# Fitting an antibody to an Aquimarina TonB-dependent receptor

An exposed strand offers backbone hydrogen bonds, but a binder must reach them while accommodating the side chains nearby. On this TonB-dependent receptor from Aquimarina, those include hydrophobic residues, threonines, and an adjacent arginine and lysine. The binder is an antibody Fv. All structures and binding changes here are computed predictions, with no measurement behind them.

Target: MGATIRGKIVDQKSKQPVKEAAITLTITGMTRLVDIAQVTDDFGSFLWNDLEPGAYDILIMAGGYTNRKISILLNTNEEQEIFIELF

Starting design: VH: EVQLVQSGAEVKKPGASVKVSCKASGYTFTRYVMHWVRQAPGQGLEWIGGIIPALNNPYYRRKFQGRVTMTADTSTSTVYMELSSLRSEDTAVYYCARGPELNVPESIYFEYWGQGTLVTVSS VL: DVQVTQSPSSLSASVGDRVTITCRSSQSSGFFGFGGPASWYLHKPGKAPQLLIYDTSNRASGVPDRFSGSGSGTDFTLTISSLQPEDFATYYCLQDWGDILTFGQGTKVEIK

A model of the two together, with the target as the first chain:
């Protein structure tokens, strides 16, 4: 049992899901992956479960889009829902 | 109104340390990352590092690792940056700048800056 | 560390001129291949830097329409369509490489 990050990625203009975006999760300030990188599904969705509390960086890369980095602060057993627009 | 107010100018000798403060107001202090940037005379802007105040969790550009310490005091909404083993090339104006909101998809850019603190290192 | 080079390093221009400044990184990728969008700053002596453009092309609040940004990957551009007297300053780009932030070396825009 632990903290959760869930997110949805859409195109900023069309609002359509961005499928197959590559997502990595790292501990902020360190070059260490928390888990295996993910790819968004047909709805532009991703999920990380069972995370320890702390600070994380989400790196998002998708062909044709500007890359994004998002810093997340997770408290114990917290669930964070993140909505991301790529351009 | 977001404000970042820094401590006053400092004159130091080589080998000393300096601690610059940055007091934040007008926003929820623990919801944003705070960064430090400097500019030496005749030089460009240089990023030093950042801190997540809610965790008192700093991270630094490698060249400053071992000489810089950043801390946060959430009770006073204040971030500190201490630079040790000062050299003449550390003479610069040091700025705090508010980074991205945590838990919100926001790219890194600095809209709000402190007024700057001149640190002069001379014999 | 990734190096970010602005071109030109300095330029002389007259009021009304169109000015273009480019920002190019020394590498195509940073941590895990990451290279973030650019932001652009105006800096005058004795003042804090002022944000002009964020996320490559978005103007910050209160920034006049004559400022525009574009680019992708390792190449970014700031354009001032018609230079005004208050625009004589030094301009910096900033790029996020995943684990570090890098400013360009700056472009000084001087009156001709």
């Amino acid at each position: 049992m632990g903290a959760t990050i869930r997110g949805k990625i859409v195109d900023q203009k069309s609002k359509q899901p961005v499928k197959e975006a590559a997502i990595t999760l790292t501990i902020t300030g360190m070059t260490r992956l928390v888990d295996i990188a993910q790819v968004t599904d047909d709805f532009g969705s991703f999920l990380w479960n069972d995370l320890e509390p702390g600070a994380y960086d989400i790196l998002i890369m998708a062909g044709g889009y500007t890359n994004r980095k998002i810093s997340i602060l997770l408290n114990t057993n917290e669930e964070q829902e993140i909505f991301i627009e790529l351009f | 109104e977001v404000q970042l107010v820094q401590s006053g100018a400092e004159v130091k000798k080589p080998g000393a340390s300096v601690k610059v403060s940055c007091k934040a107001s007008g926003y929820t202090f623990t919801r944003y990352v705070m960064h430090w940037v400097r500019q030496a005379p005749g030089q460009g802007l240089e990023w030093i590092g950042g801190i997540i105040p809610a965790l008192n969790n700093p991270y630094y550009r490698r060249k400053f690792q071992g000489r810089v310490t950043m801390t946060a005091d959430t009770s006073t909404s204040t971030v500190y940056m201490e630079l040790s083993s000062l050299r003449s090339e550390d003479t610069a104006v040091y700025y705090c700048a508010r980074g991205p909101e945590l838990n919100v998809p926001e790219s890194i850019y600095f809209e709000y800056w402190g007024q700057g603190t001149l640190v002069t290192v001379s014999s | 560390d990734v190096q970010v080079t602005q071109s030109p390093s300095s330029l002389s221009a007259s009021v009304g001129d169109r000015v273009t400044i480019t920002c190019r990184s020394s590498q195509s990728s940073g941590f895990f291949g990451f290279g973030g969008p650019a932001s652009w700053y105006l800096h005058k002596p004795g003042k804090a830097p002022q944000l002009l453009i964020y996320d490559t092309s978005n103007r910050a609040s209160g920034v006049p329409d004559r400022f525009s940004g574009s680019g992708s990957g390792t190449d970014f551009t700031l354009t001032i369509s018609s230079l005004q007297p208050e625009d004589f300053a030094t301009y910096y780009c900033l790029q996020d490489w995943g684990d570090i932030l890098t400013f360009g070396q700056g472009t000084k825009v001087e009156i001709k």

H: and L: mark the binder's heavy and light chains, and unprefixed residues belong to the target. Numbering is sequential along each chain. Each step modifies the incumbent, the best design so far, and is judged against it.

## The flanks of the site

Step 1. H:L55 rests against G54, A55 and L73, L:F31 against T26, T31 and L59, and L:P37 against T66. Is H:L55I + L:F31S + L:P37L at least as good as the starting design?

Prediction: No, it falls short. No reliable structure emerges, so the new contacts are unknown. Losing the aromatic ring at L:F31 plausibly costs packing, though the other substitutions may contribute.

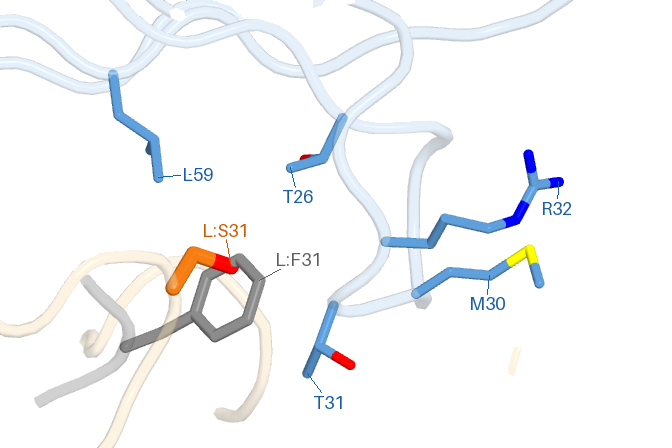
L:F31S near T26, T31 and L59, with the old side chain gray, the new one orange and target residues blue. These views use one predicted model apiece and draw its polar contacts as dashes; the text follows the consensus of the predictions, so the two can differ.

## The central strand and its basic residues

Step 2. H:I108, in CDR-H3, leans on K69. How does H:I108L alter recognition of the target?

Prediction: Recognition improves greatly, and this variant becomes the incumbent. The leucine itself makes no steady target contact. Elsewhere, H:I52 gains A55 and L:F32 gains T26 and T31, while H:P105 loses I70 and L:F31 loses L59. Moving the side chain's branch away from the backbone may let the loops settle differently.

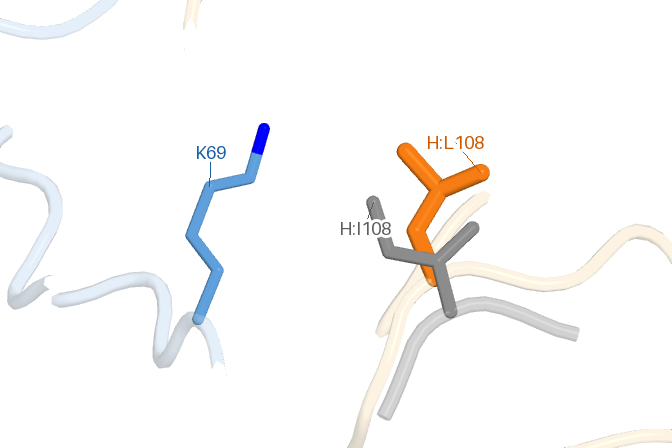
H:I108L beside K69.

Step 3. H:N103 forms a backbone-to-backbone hydrogen bond with S71, bonds to the backbone of L73, and contacts I72 and Q80. H:V104 only grazes I70 and S71. What does H:N103Y + H:V104W do to affinity?

Prediction: Modelled affinity falls sharply, and the incumbent stays. The variant cannot be placed reliably. Adjacent bulky rings probably obstruct the close approach that backbone pairing requires.

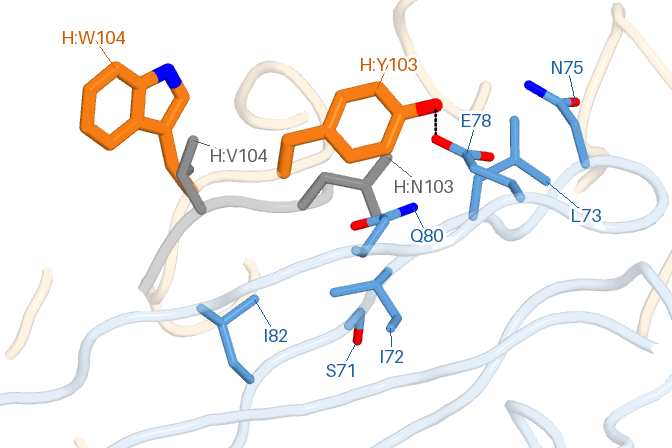
H:N103Y + H:V104W near S71, I72, L73 and Q80.

Step 4. The backbone of H:P105 hydrogen-bonds to R68, and L:P37 touches T66. Does H:P105T + L:P37G clear the bar set by the incumbent?

Prediction: No, it falls far short, with no dependable bound structure. Proline restricts backbone motion, so these replacements may loosen CDR-H3, CDR-L1 or both.

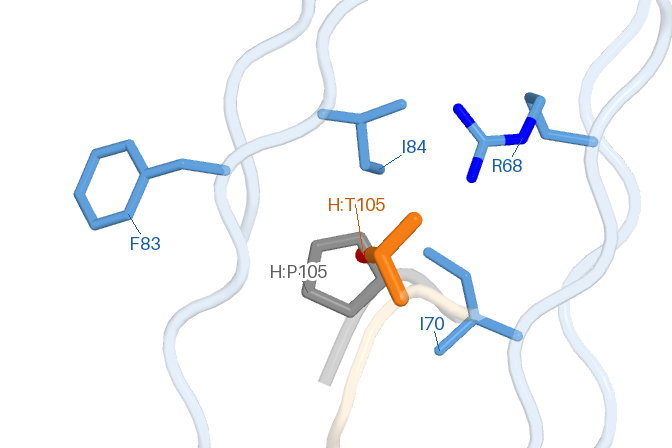
H:P105T near R68, I70 and F83.

Step 5. H:N103 bonds to S71 and L73, while L:G33 brushes M61. How does H:N103H + L:G33R change recognition?

Prediction: Recognition worsens greatly, and the binding geometry is uncertain. Histidine can form hydrogen bonds, but its ring may not fit where the small amide does. Arginine could also crowd the glycine-rich CDR-L1.

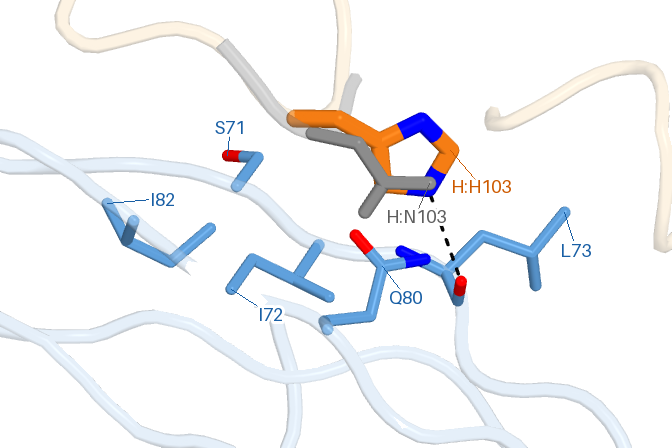
H:N103H near S71, I72, L73 and Q80.

Step 6. L:D96, in CDR-L3, lies against K69 and forms a salt bridge with it. What does L:D96N do to affinity?

Prediction: It lowers computed affinity steeply and leaves no trustworthy complex. Asparagine keeps roughly the shape of aspartate but lacks its charge, which suggests that the charge pairing with K69 matters.

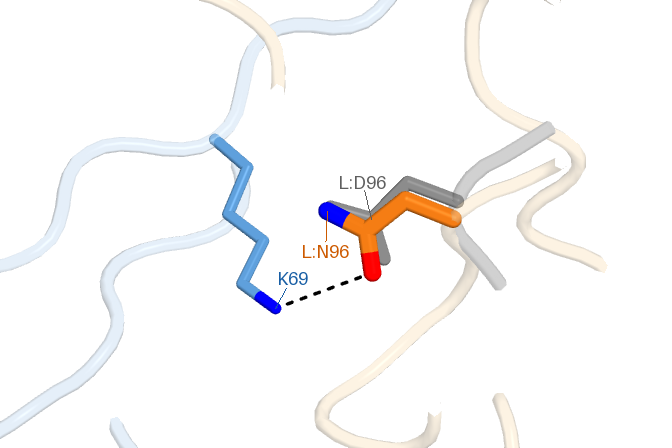
L:D96N beside K69.

Step 7. H:I52 contacts T28 and A55, H:N103 holds the strand at S71 and L73, and L:D96 pairs with K69. Does H:I52Q + H:N103Y + L:D96Q at least match the incumbent?

Prediction: No, it ranks far below, and its contacts are unresolved. It makes a hydrophobic contact polar, enlarges the strand-binding residue and removes a charge. Any of these could be costly.

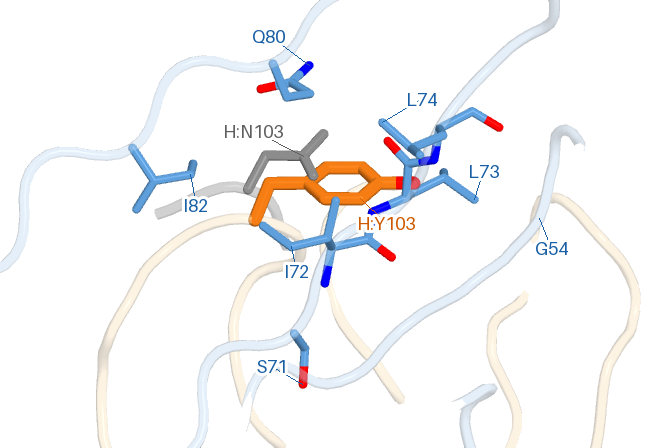
H:N103Y near S71, L73 and Q80, with the variant laid onto the earlier design's pose.

Step 8. H:E106 makes only glancing contact with R68, K69 and I70. How does H:E106I affect recognition?

Prediction: Recognition worsens, so the glutamate stays. Isoleucine just skims R68 and K69. H:P105 regains I70 and L:F31 regains L59, while L:F32 loses T31. These contacts do not clearly explain the decline. Glutamate may attract the basic residues without needing close contact.

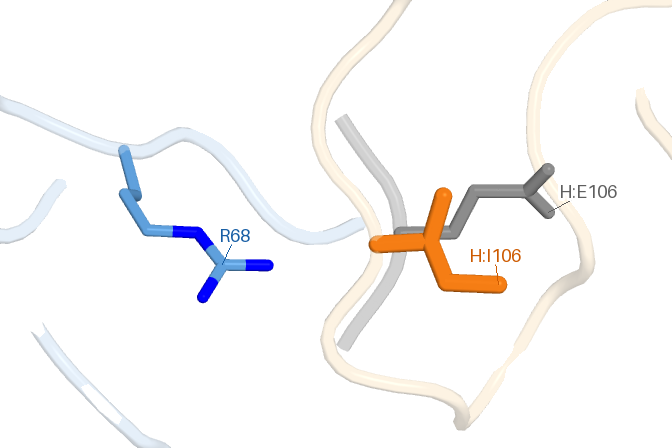
H:E106I beside R68.

## The sheet face and the strand beside it

Step 9. L:F34 spreads across L59, M61, N67, R68 and K69, L:F31 covers T26 and T31, and H:E106 sits near R68 and K69. What happens to affinity with H:E106Q + L:F31T + L:F34L?

Prediction: Expected affinity drops heavily, and no clear binding mode appears. The smaller light-chain residues probably cover the sheet less well, and the lost negative charge may add to the cost.

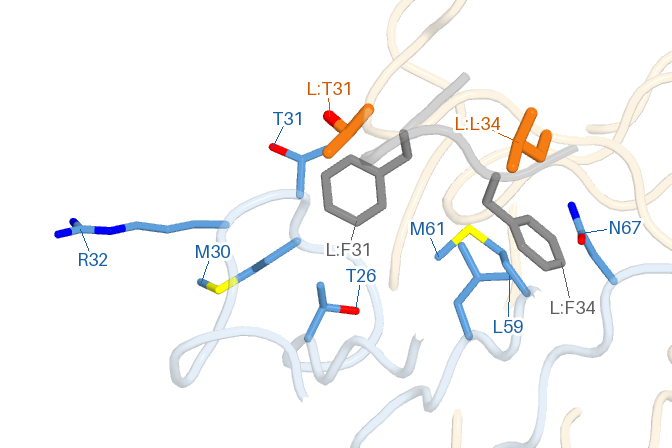
L:F34L + L:F31T near T26, T31, L59, M61 and N67.

Step 10. H:N103 bonds to S71 and L73 while nestling against I72 and Q80. Is H:N103Q as good as the incumbent?

Prediction: No, it falls far short and cannot be positioned with confidence. Glutamine keeps the amide and adds just one methylene, so the site seems to demand asparagine's precise reach.

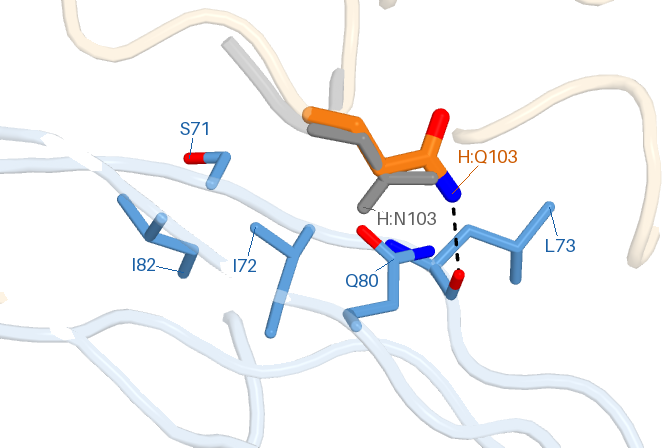
H:N103Q near S71, I72, L73 and Q80.

Step 11. H:N103 pairs with the strand, L:F34 covers the patch around L59 and M61, and the backbone of L:G98 bonds to K69. How does H:N103R + L:F34M + L:G98R alter recognition?

Prediction: Recognition becomes much poorer, with no settled structure. Losing the asparagine may be enough to explain this, although removing a ring and adding positive charge near K69 could also hurt.

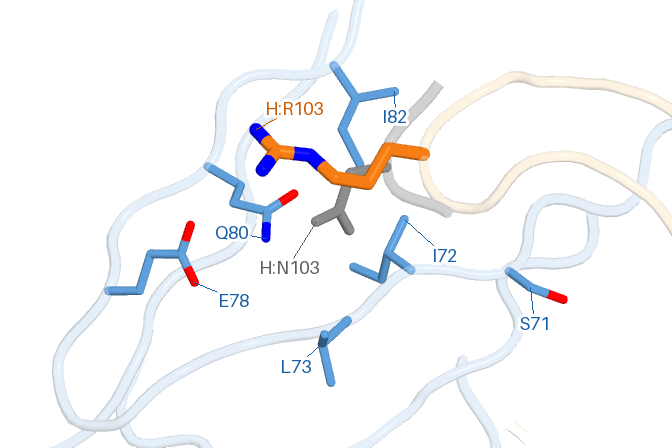
H:N103R near S71, L73, E78 and Q80.

Step 12. L:F31 touches T26 and T31, and L:F32 lies across T24, T26, T31, R32 and L33. What does L:F31T + L:F32D do to affinity?

Prediction: It greatly reduces modelled affinity, and the new contacts cannot be assigned. Small polar side chains probably surrender packing here, and aspartate is costly to strip of water, even near R32.

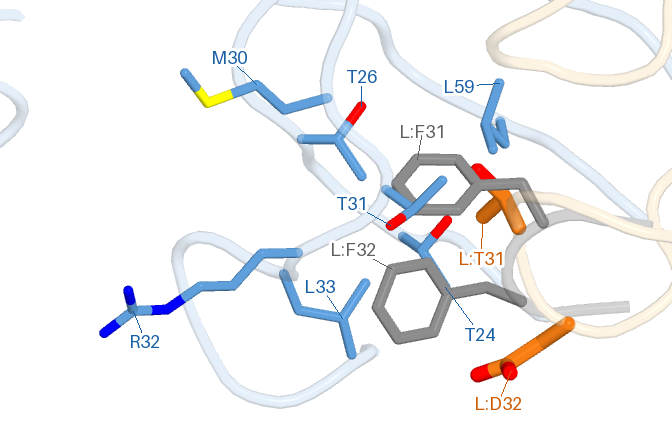
L:F32D + L:F31T near T24, T26, T31, R32 and L33.

Step 13. H:P105 accepts a backbone hydrogen bond from R68. Does H:P105S hold its own against the incumbent?

Prediction: No, it does far worse and yields no reliable complex. Serine offers the same backbone carbonyl, so proline's contribution probably comes from its ring, through loop rigidity or nonpolar packing.

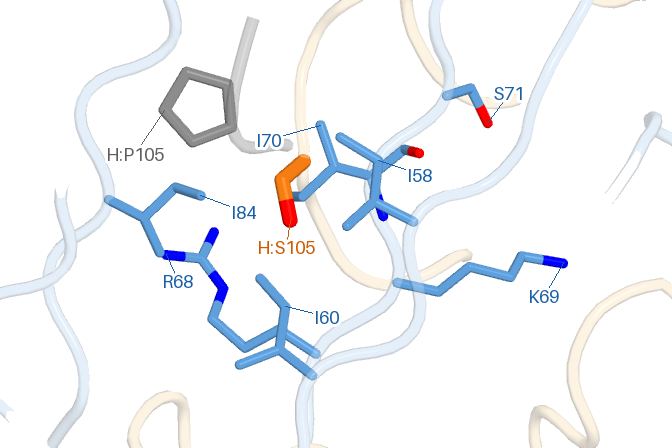
H:P105S near R68, K69 and I70, with the variant laid onto the earlier design's pose.

Step 14. H:P105 bonds to R68, and L:D96 forms the salt bridge with K69. How does recognition respond to H:P105V + L:D96E?

Prediction: It deteriorates severely, leaving the geometry in doubt. Valine is nonpolar but lacks proline's constraint, while glutamate keeps the charge at a longer reach. Losing proline may suffice, so the glutamate cannot be judged separately.

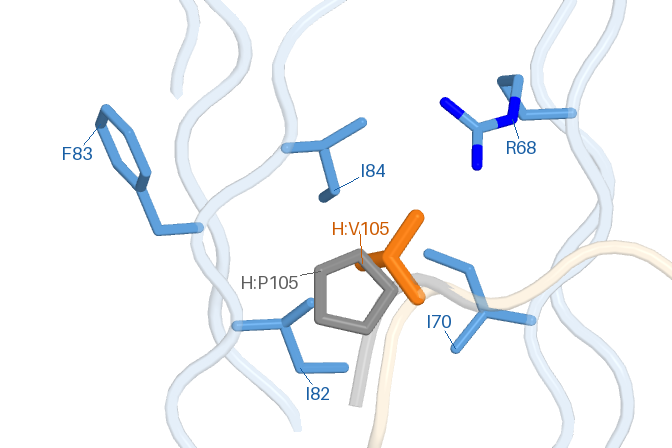
H:P105V near R68, I70 and I82.

## The threonine-rich patch and its surroundings

Step 15. L:F32 spans T24, T26, T31, R32 and L33. H:P100 only brushes S71, and L:D99 does the same to T31. What does H:P100G + L:F32I + L:D99Y do to affinity?

Prediction: Computed affinity falls a long way, with no credible placement. Glycine may slacken CDR-H3, isoleucine may fit poorly, or tyrosine may crowd the interface. This step cannot distinguish among them.

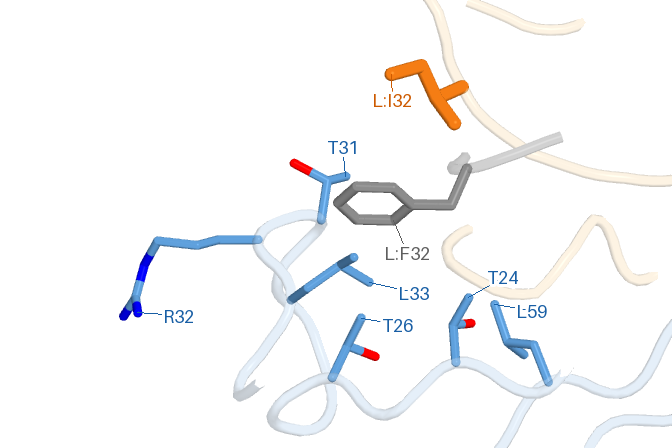
L:F32I near T24, T26, T31 and L33.

Step 16. In the incumbent, H:S107 grazes R68 and K69, and L:F32 covers the patch around T24, T31 and L33. Does H:S107Q + L:F32L clear the bar?

Prediction: Yes, it surpasses the incumbent and replaces it. H:Q107 lies along R68 and hydrogen-bonds to the backbone of K69, while L:L32 retains T24 and L33. L:D55 gains a salt bridge with R68, H:P105 meets I70, and L:F31 meets L59. The bond from H:P105 to R68 disappears, as does the contact of L:P37 with T66.

Glutamine's longer reach plausibly helps, but neither substitution is tested alone. An aromatic ring appears dispensable at L:32, at least in this combination.

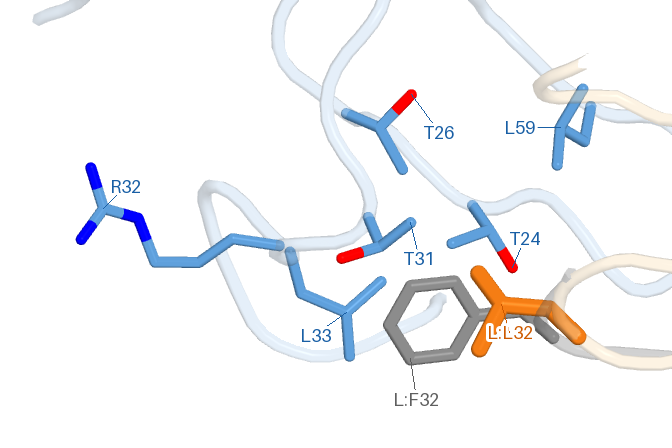
L:F32L near T24, T26, T31 and L33.

Step 17. H:V33 has no steady target contact, H:I52 now touches T28, and the backbone of L:G98 bonds to K69. How does H:V33I + H:I52V + L:G98S alter recognition?

Prediction: Recognition improves, and all three substitutions are kept. H:I33 lightly brushes T28 and S71, and H:V52 contacts T28 and A55. L:S98 rests against L59, giving up the bond to K69. Enlarging one heavy-chain residue while trimming another may refine the fit around T28, though the serine could matter as much.

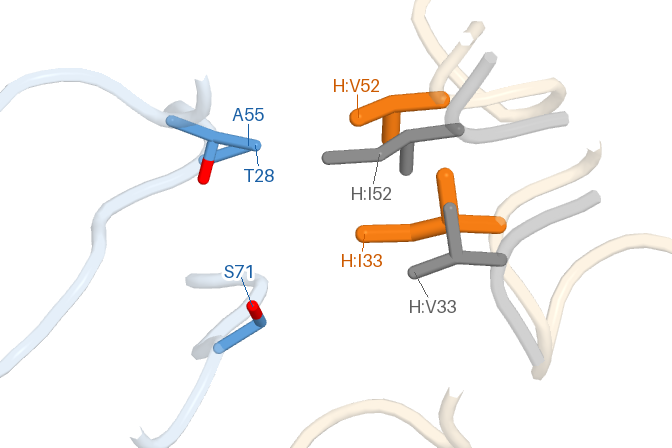
H:I52V + H:V33I near T28, A55 and S71.

## The whole interface

The best design comes from step 17 and carries H:V33I + H:I52V + H:S107Q + H:I108L + L:F32L + L:G98S. It is predicted to bind far better than the start, with a confidently modelled interface.

Best design: VH: EVQLVQSGAEVKKPGASVKVSCKASGYTFTRYIMHWVRQAPGQGLEWIGGIVPALNNPYYRRKFQGRVTMTADTSTSTVYMELSSLRSEDTAVYYCARGPELNVPEQLYFEYWGQGTLVTVSS VL: DVQVTQSPSSLSASVGDRVTITCRSSQSSGFLGFGGPASWYLHKPGKAPQLLIYDTSNRASGVPDRFSGSGSGTDFTLTISSLQPEDFATYYCLQDWSDILTFGQGTKVEIK

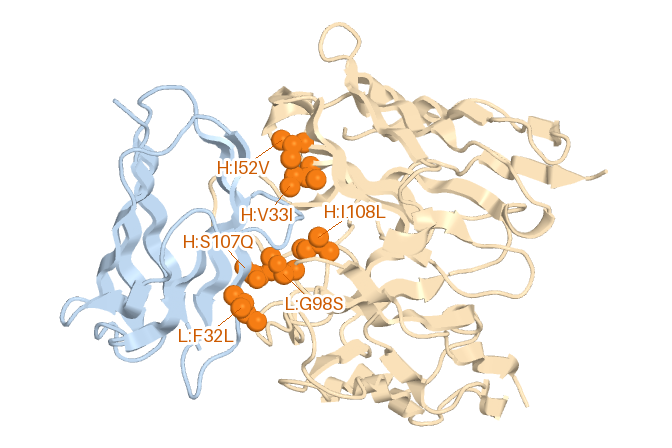
The final complex, with the target pale blue, the binder pale orange and side chains that differ from the start as orange spheres.

The predictions favor a CDR-H3 shaped to follow the target's strand, with asparagine at H:103 bonding to S71 and L73, and proline at H:105 against I70. Leucine is preferred to isoleucine at H:108, apparently for indirect reasons. Around R68 and K69, they favor aspartate at L:96 and glutamate at H:106, joined in the best design by H:Q107 and L:D55.

Packing surrounds this polar core. L:F31, L:L32 and L:F34 cover the threonine patch and sheet face, while H:V52, H:L55, H:Y59 and H:L102 cover the region around T28, A55 and L73. Aromatic and aliphatic side chains appear to suit these positions, though none is varied alone.

The clearest changes to avoid are replacing H:N103, even with glutamine, giving up the ring of H:P105, and neutralizing L:D96. Combinations that put small polar residues in place of the CDR-L1 phenylalanines are also predicted to weaken binding.